The target was the molybdopterin synthase sulfur carrier subunit from Archaea.

Target sequence: MGKVVLYGELARRAGTREINVNTTGRTVLEILFNIAEQYNIKDLLFAKGKVRPFYLILIDGKDFLTLGLLNKQIEEEKEIKVIPVFHGGKS

Starting nanobody sequence: QVQLQESGGGLVQAGGSLRLSCAASGTIFSIDIMGWYRQAPGKERELVAGILRNGETFYADSVKSRFTISRDNAKNTVYLQMNSLKPEDTAVYYCAAIRFRGGRRTYWGQGTQVTVSS

Predicted starting complex, target first:
């Protein structure tokens, strides 16, 4: 079984750092959309149906957001790290 | 807009070290991440290391403890110190600059070859 690892405010709002999910045969975008609704983090992670730009989304060292891979199906059970990378945005 | 110039690649024996440099120019004040990616033949490009505007760093698991990313703000240059090199580190290494504002945009350098012989 794969998992999503949430960092920073995502983890705090979701109430958990790790979420077990099946990843095989699914896209990162599908998985993130489902967990965002389930864990009430949709407004933090998405705007206008797209993942917000200030995240790193890493699987096996591949930066899926930068490389345009969010709609690529994942072939195995994997760990998906979702890391907020805020610049100059301290409250 | 943003131009990136890599240098420092080459041929080195396993266990050796190299230091890559990436000089950035243009509208660099808008860049949120500077980083290094690498691409081996037949593979997709992968993240090696990144550094945020605020100085925080990240590393791929396969390179942490061996590679160090750093920045010289006066020169607008980012470095990748690569130690204890292994044949599996053989790849073209690309500098990248990522801007968030105005939509996520990535600027790439042309790449520098690193070859690690056994």
């Amino acid at each position: 079984m794969g998992k999503v690892v949430l960092y920073g405010e995502l983890a705090r709002r979701a109430g958990t750092r790790e979420i077990n999910v099946n990843t095989t045969g699914r896209t990162v975008l599908e998985i993130l959309f489902n967990i965002a609704e389930q864990y009430n983090i949709k407004d933090l992670l998405f705007a206008k149906g797209k993942v917000r730009p200030f995240y790193l989304i890493l699987i096996d060292g591949k930066d899926f957001l930068t490389l345009g891979l969010l709609n690529k199906q994942i072939e195995e059970e994997k760990e998906i790290k979702v890391i907020p990378v805020f610049h100059g945005g301290k409250s | 807009q943003v131009q990136l110039q890599e240098s420092g690649g080459g041929l080195v024996q396993a266990g050796g070290s190299l230091r890559l440099s990436c000089a950035a120019s243009g509208t660099i004040f808008s860049i949120d991440i500077m980083g290094w990616y690498r691409q081996a033949p037949g593979k997709e490009r992968e993240l090696v290391a990144g550094i945020l505007r605020n100085g925080e760093t990240f590393y791929a698991d396969s390179v942490k403890s061996r590679f160090t990313i750093s920045r010289d703000n006066a020169k607008n240059t980012v470095y990748l110190q690569m130690n204890s090199l292994k044949p599996e580190d053989t790849a073209v290494y690309y500098c990248a600059a990522i801007r968030f504002r105005g939509g996520r945009r990535t600027y790439w350098g042309q790449g520098t070859q690193v070859t690690v012989s056994s």

All structures and binding outcomes described here were computed predictions, not laboratory measurements.

## Round 1: Ile33Trp and Phe100Trp

Under Ile33Trp and Phe100Trp, the predicted interface became stronger. In the binder's CDR1, Ile33 had only grazed target Leu56 and Val85, whereas the larger tryptophan settled against Leu56. In CDR3, Trp100 kept phenylalanine's contacts with target Pro53, Phe54 and Val85. Broader rings plausibly covered this hydrophobic patch better, though neither mutation was tested alone. The double mutant became the template for further mutations.

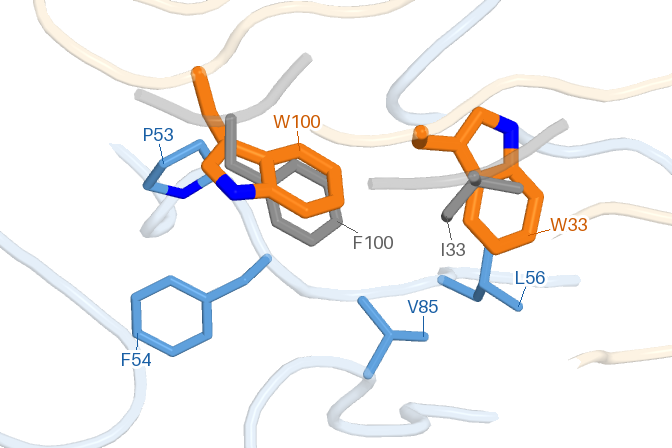
Phe100Trp and Ile33Trp, with old side chains in gray, new ones in orange, and target Pro53, Phe54, Leu56 and Val85 in blue. The close-ups each come from a single predicted structure, whose polar contacts are dashed; only those that persist from model to model count as bonds in the text.

## Round 2: Ile98Phe and Arg104Tyr

Bearing Ile98Phe and Arg104Tyr, the binder was predicted to bind far less strongly. In the template's CDR3, Ile98 rested against target Thr66. Binder Arg104 lay along target Pro53 and Leu65, hydrogen-bonding to Thr66 and the Pro53 backbone. The variant could not be placed reliably, so its contacts were unknown and the template was kept.

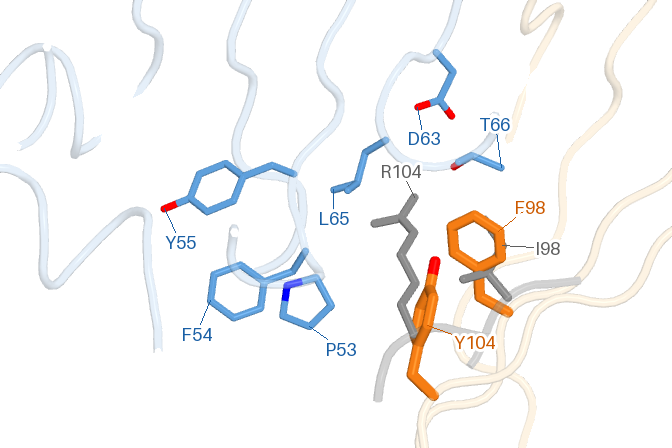
Arg104Tyr and Ile98Phe laid onto the template's pose, near target Pro53, Leu65 and Thr66.

## Round 3: Phe58Val and Arg104Gln

Introduced together, Phe58Val and Arg104Gln severely compromised predicted affinity. Phe58, in CDR2, had covered target Leu56 and Val85. Valine offers less hydrophobic surface, and glutamine lacks arginine's reach and charge. Either could have mattered, but no dependable binding arrangement emerged.

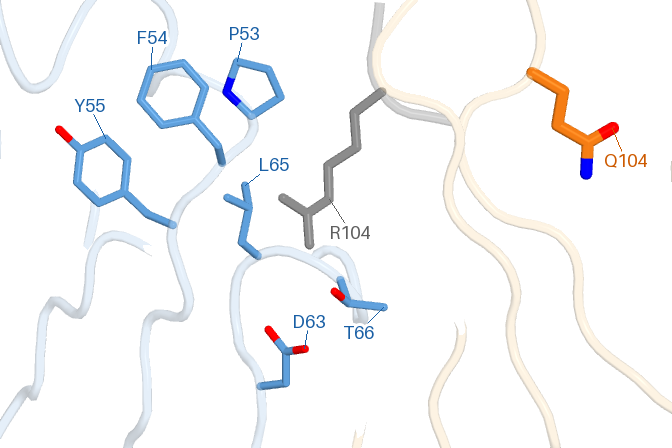
Arg104Gln overlaid on the template's pose, beside target Pro53, Tyr55, Leu65 and Thr66.

## Round 4: Ile98Ser and Arg104Leu

The change to Ile98Ser and Arg104Leu left the binder's modelled hold far looser. Serine offers little to replace isoleucine's contact with target Thr66, and leucine's side chain cannot donate arginine's hydrogen bonds. These remained possible explanations, since the variant's position was uncertain.

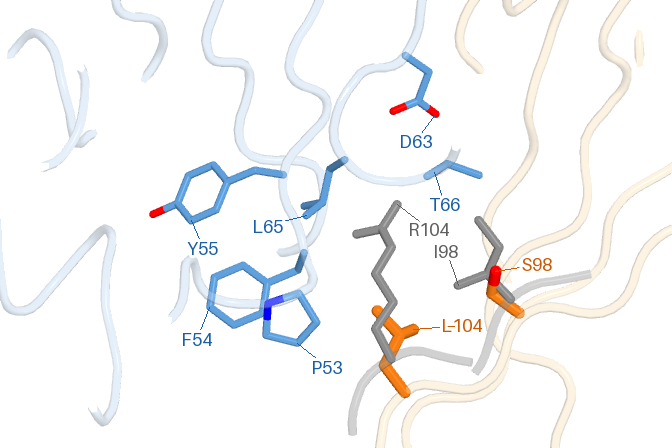
Arg104Leu and Ile98Ser superimposed on the template's pose, with target Pro53, Leu65 and Thr66.

## Round 5: Arg105Pro

The binding prediction for Arg105Pro was a large gain. Neither residue at this CDR3 position made steady contact with the target, so contacts did not explain the result. Proline restricts the backbone and may have steadied the loop carrying neighbouring Arg104. The mutation joined the template.

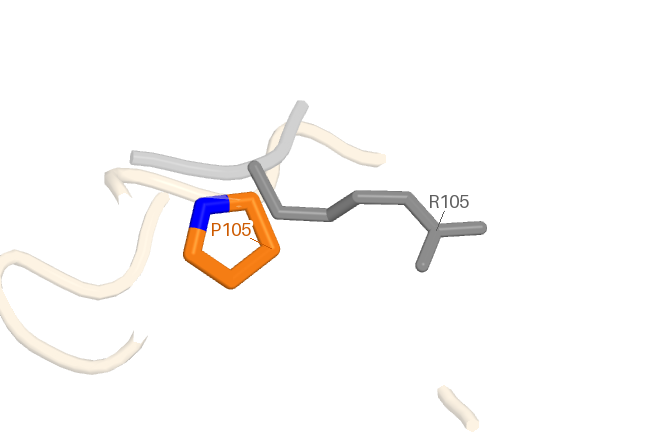
Arg105Pro, with no target residue near enough to be drawn.

## Round 6: Leu52Phe and Arg104Lys

The variant with Leu52Phe and Arg104Lys was predicted to lose much of its affinity. Leu52, in CDR2, had leaned on target Val85, while binder Arg104 now also hydrogen-bonded to the backbone of target Tyr55. Lysine keeps the charge but lacks the branched guanidinium group that can bridge several acceptors. With no trustworthy complex, that loss could not be separated from possible crowding by phenylalanine.

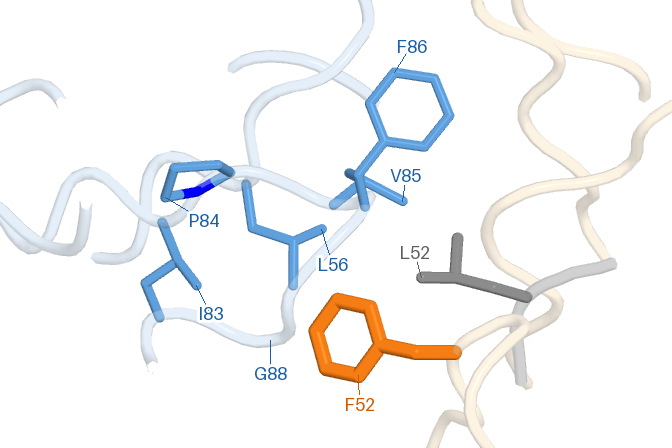
Leu52Phe, shown with target Leu56, Ile83, Val85 and Phe86.

## Round 7: Leu52Ala and Arg104Lys

Under Leu52Ala and Arg104Lys, the computed interface became far weaker. This time the side chain facing target Val85 shrank, yet the binder again found no convincing placement. Lysine, shared with the previous round, was the likelier cause, although both mutations at binder position 52 might also have hurt.

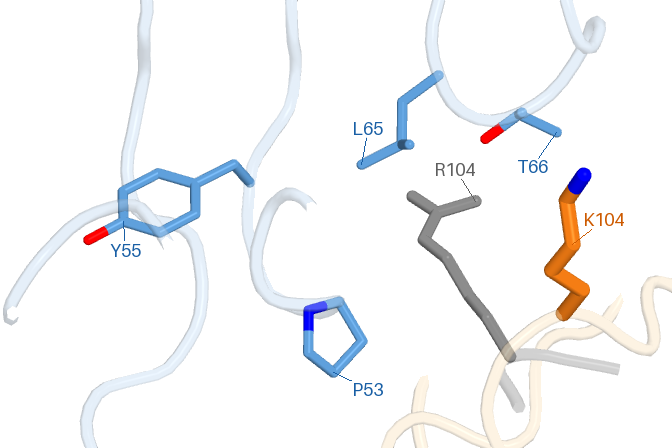
Arg104Lys laid onto the template's pose, among target Pro53, Tyr55, Leu65 and Thr66.

## Round 8: Phe29Ser and Glu56Ser

Bearing Phe29Ser and Glu56Ser, the binder was expected to bind more strongly. Position 29, in CDR1, had no lasting target contact before or after. In CDR2, Glu56 had none either, and Ser56 merely brushed target Gly88. So light a touch did not readily explain the gain. Both serines were carried into the template.

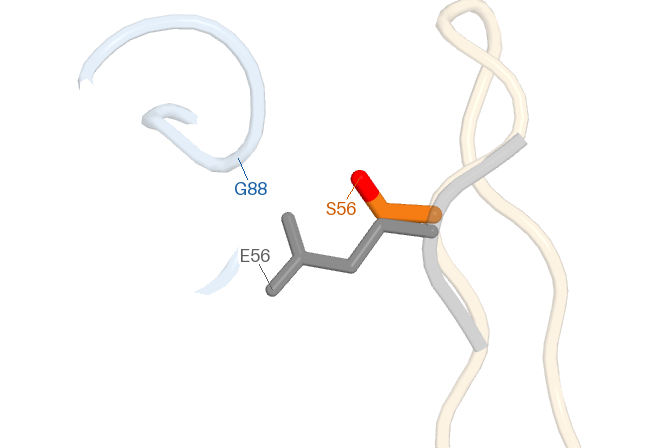
Glu56Ser beside target Gly88.

## Round 9: Ile98Leu and Arg104Tyr

Introduced into this template, Ile98Leu and Arg104Tyr sharply reduced predicted affinity. Leucine was a conservative replacement for the isoleucine against target Thr66, yet the binding mode was unresolved, as in round 2. This suggested that tyrosine could not reproduce the hydrogen bonding of binder Arg104.

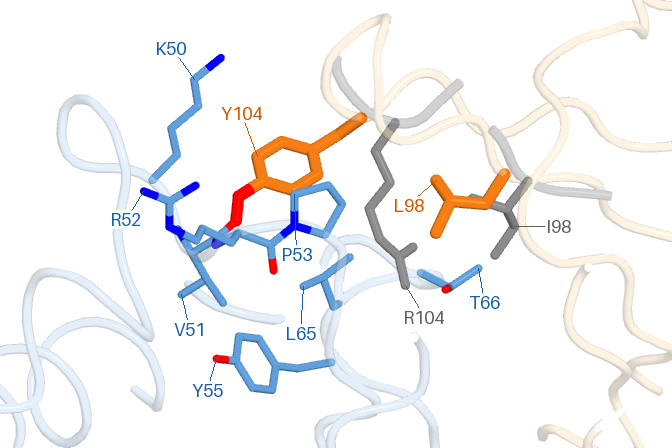
Arg104Tyr and Ile98Leu, with target Pro53, Tyr55, Leu65 and Thr66.

## Round 10: Phe58Leu and Arg104Tyr

With Phe58Leu and Arg104Tyr, the modelled grip was much looser. Binder Phe58 had been nestled against Leu56, Leu58 and Ile83 on the target's strands. The variant docked differently: its Leu58 met target Leu29, Phe33 and Gly49, while its Tyr104 touched target Val21 and Ile35 and hydrogen-bonded to Gln38. These new contacts apparently did not make up for those left behind.

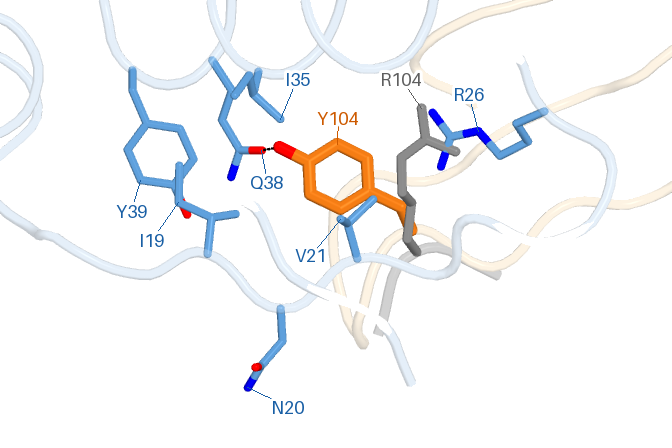
Arg104Tyr near target Val21, Ile35 and Gln38, with the template binder laid onto the variant's pose.

## Round 11: Arg104Phe

The binding prediction for Arg104Phe was a large loss. Phenylalanine offers hydrophobic surface, but its ring cannot replace the hydrogen bonds to target Thr66 and the Pro53 and Tyr55 backbone. No reliable complex emerged. This single mutation showed that replacing binder Arg104 could alone cause a loss like those in earlier pairs.

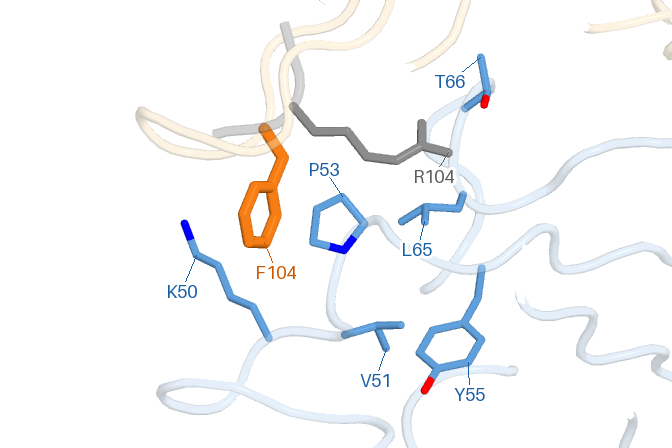
Arg104Phe, shown with target Pro53, Tyr55, Leu65 and Thr66.

## Round 12: Arg104Leu and Thr106Pro

The variant carrying Arg104Leu and Thr106Pro lost a great deal of predicted affinity. Thr106, in CDR3, had only skimmed target Thr66, so removing arginine's hydrogen bonds seemed the greater cost. Proline might also have distorted the loop, but the variant's placement was too uncertain to tell.

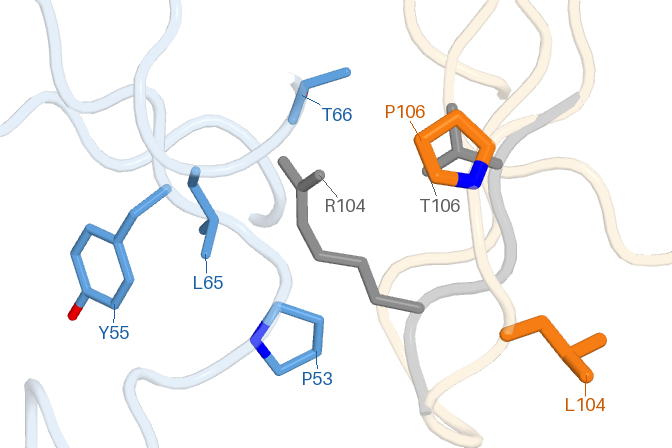
Arg104Leu and Thr106Pro overlaid on the template's pose, near target Pro53, Tyr55, Leu65 and Thr66.

## Round 13: Leu52Ala and Trp100Asp

Under Leu52Ala and Trp100Asp, the predicted interface became much weaker. Ala52 scarcely reached target Val85. Asp100 kept target Pro53 and met Phe86, but gave up Phe54 and Val85, and binder Trp108 lost contact with target Thr66. Both mutations removed hydrophobic bulk, and aspartate's charge probably suited this nonpolar patch poorly.

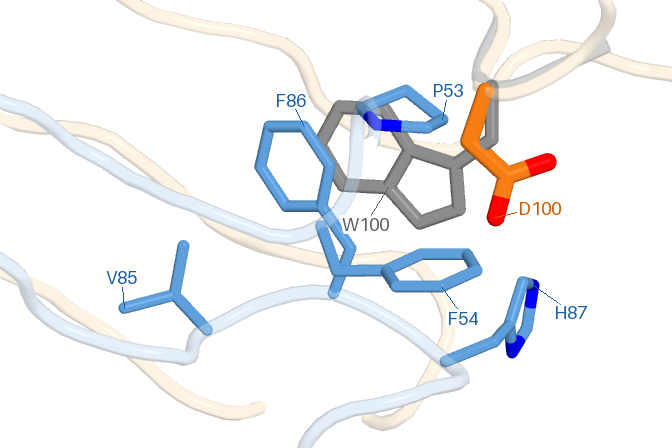
Trp100Asp among target Pro53, Phe54, Val85 and Phe86.

## Round 14: Leu52Arg and Ile98Glu

Bearing Leu52Arg and Ile98Glu, the binder was computed to bind far more weakly. Charged side chains replaced the hydrophobic ones against target Val85 and Thr66. Burying unpaired charges is costly, which may explain why no clear docking position emerged even with binder Arg104 intact.

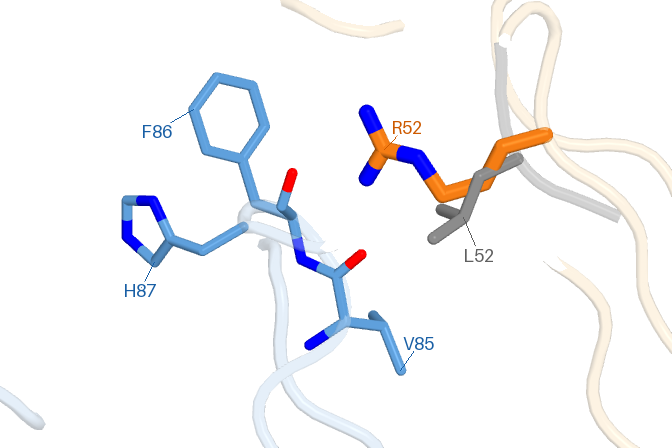
Leu52Arg superimposed on the template's pose, beside target Val85, Phe86 and His87.

## Round 15: Phe58Leu and Trp100Tyr

Introduced together, Phe58Leu and Trp100Tyr lowered predicted affinity. Tyr100 retained the contacts with target Pro53, Phe54 and Val85, but binder Leu58 only grazed target Leu56 and Val85. Elsewhere, binder Trp33 lost target Leu56, binder Glu44 its salt bridge to target Lys62, and binder Arg104 its hydrogen bond to target Tyr55. The smaller side chains may have loosened the overall fit.

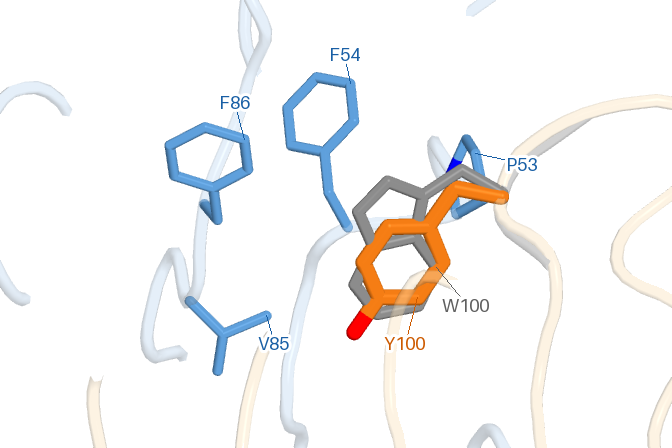
Trp100Tyr with target Pro53, Phe54, Val85 and Phe86.

## Round 16: Ile98Arg and Trp100Phe

The change to Ile98Arg and Trp100Phe made the modelled hold far looser. Phe100, the starting residue, kept tryptophan's partners. Arg98 reached target Leu65 and hydrogen-bonded to Thr66 and the Tyr55 backbone, while binder Arg104 lost its contacts with target Pro53 and Tyr55. The new arginine appeared to compete with the existing one for the same site.

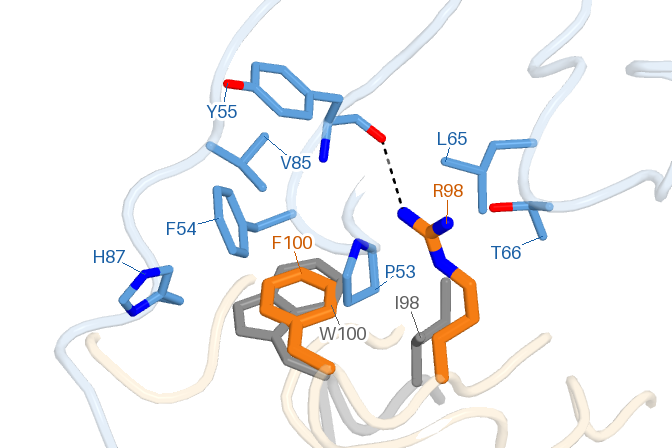
Trp100Phe and Ile98Arg, with target Pro53, Phe54, Tyr55, Leu65, Thr66 and Val85.

## The final design

The round 8 template was the best overall, with far stronger predicted binding than the starting nanobody. It carried Phe29Ser, Ile33Trp, Glu56Ser, Phe100Trp and Arg105Pro.

Final sequence: QVQLQESGGGLVQAGGSLRLSCAASGTISSIDWMGWYRQAPGKERELVAGILRNGSTFYADSVKSRFTISRDNAKNTVYLQMNSLKPEDTAVYYCAAIRWRGGRPTYWGQGTQVTVSS

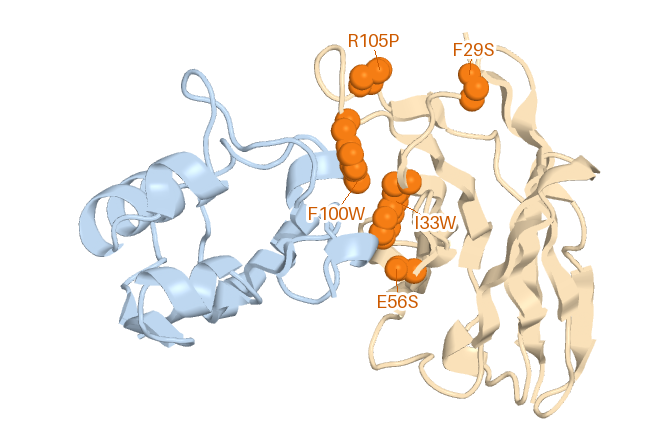
The final complex, with the target in pale blue, the binder in pale orange and the mutated side chains as orange spheres.

## What the target wanted

The predictions most clearly favored arginine at binder position 104, hydrogen-bonded to target Thr66 and the Pro53 and Tyr55 backbone, with proline beside it at 105. They also favored hydrophobic cover: binder Trp100 over target Pro53, Phe54 and Val85, binder Trp33 and Phe58 around target Leu56, binder Leu52 against target Val85, and binder Ile98 against target Thr66. These hydrophobic preferences were less certain because they came from paired mutations, as did the serines at 29 and 56.

Binder framework residues, never mutated, completed the modelled interface. Tyr37 hydrogen-bonded to target Asp63, Glu44 paired with target Lys62 and Lys72, Leu47 met target Leu56 and Gly61, and Arg45 and Trp108 lay against the target helix bearing Leu67.

The predictions argued against replacing binder Arg104, even with lysine, or adding a rival arginine at 98. They also disfavored variants that shrank the aromatic side chains at 58 and 100, or put charges at 52, 98 or 100.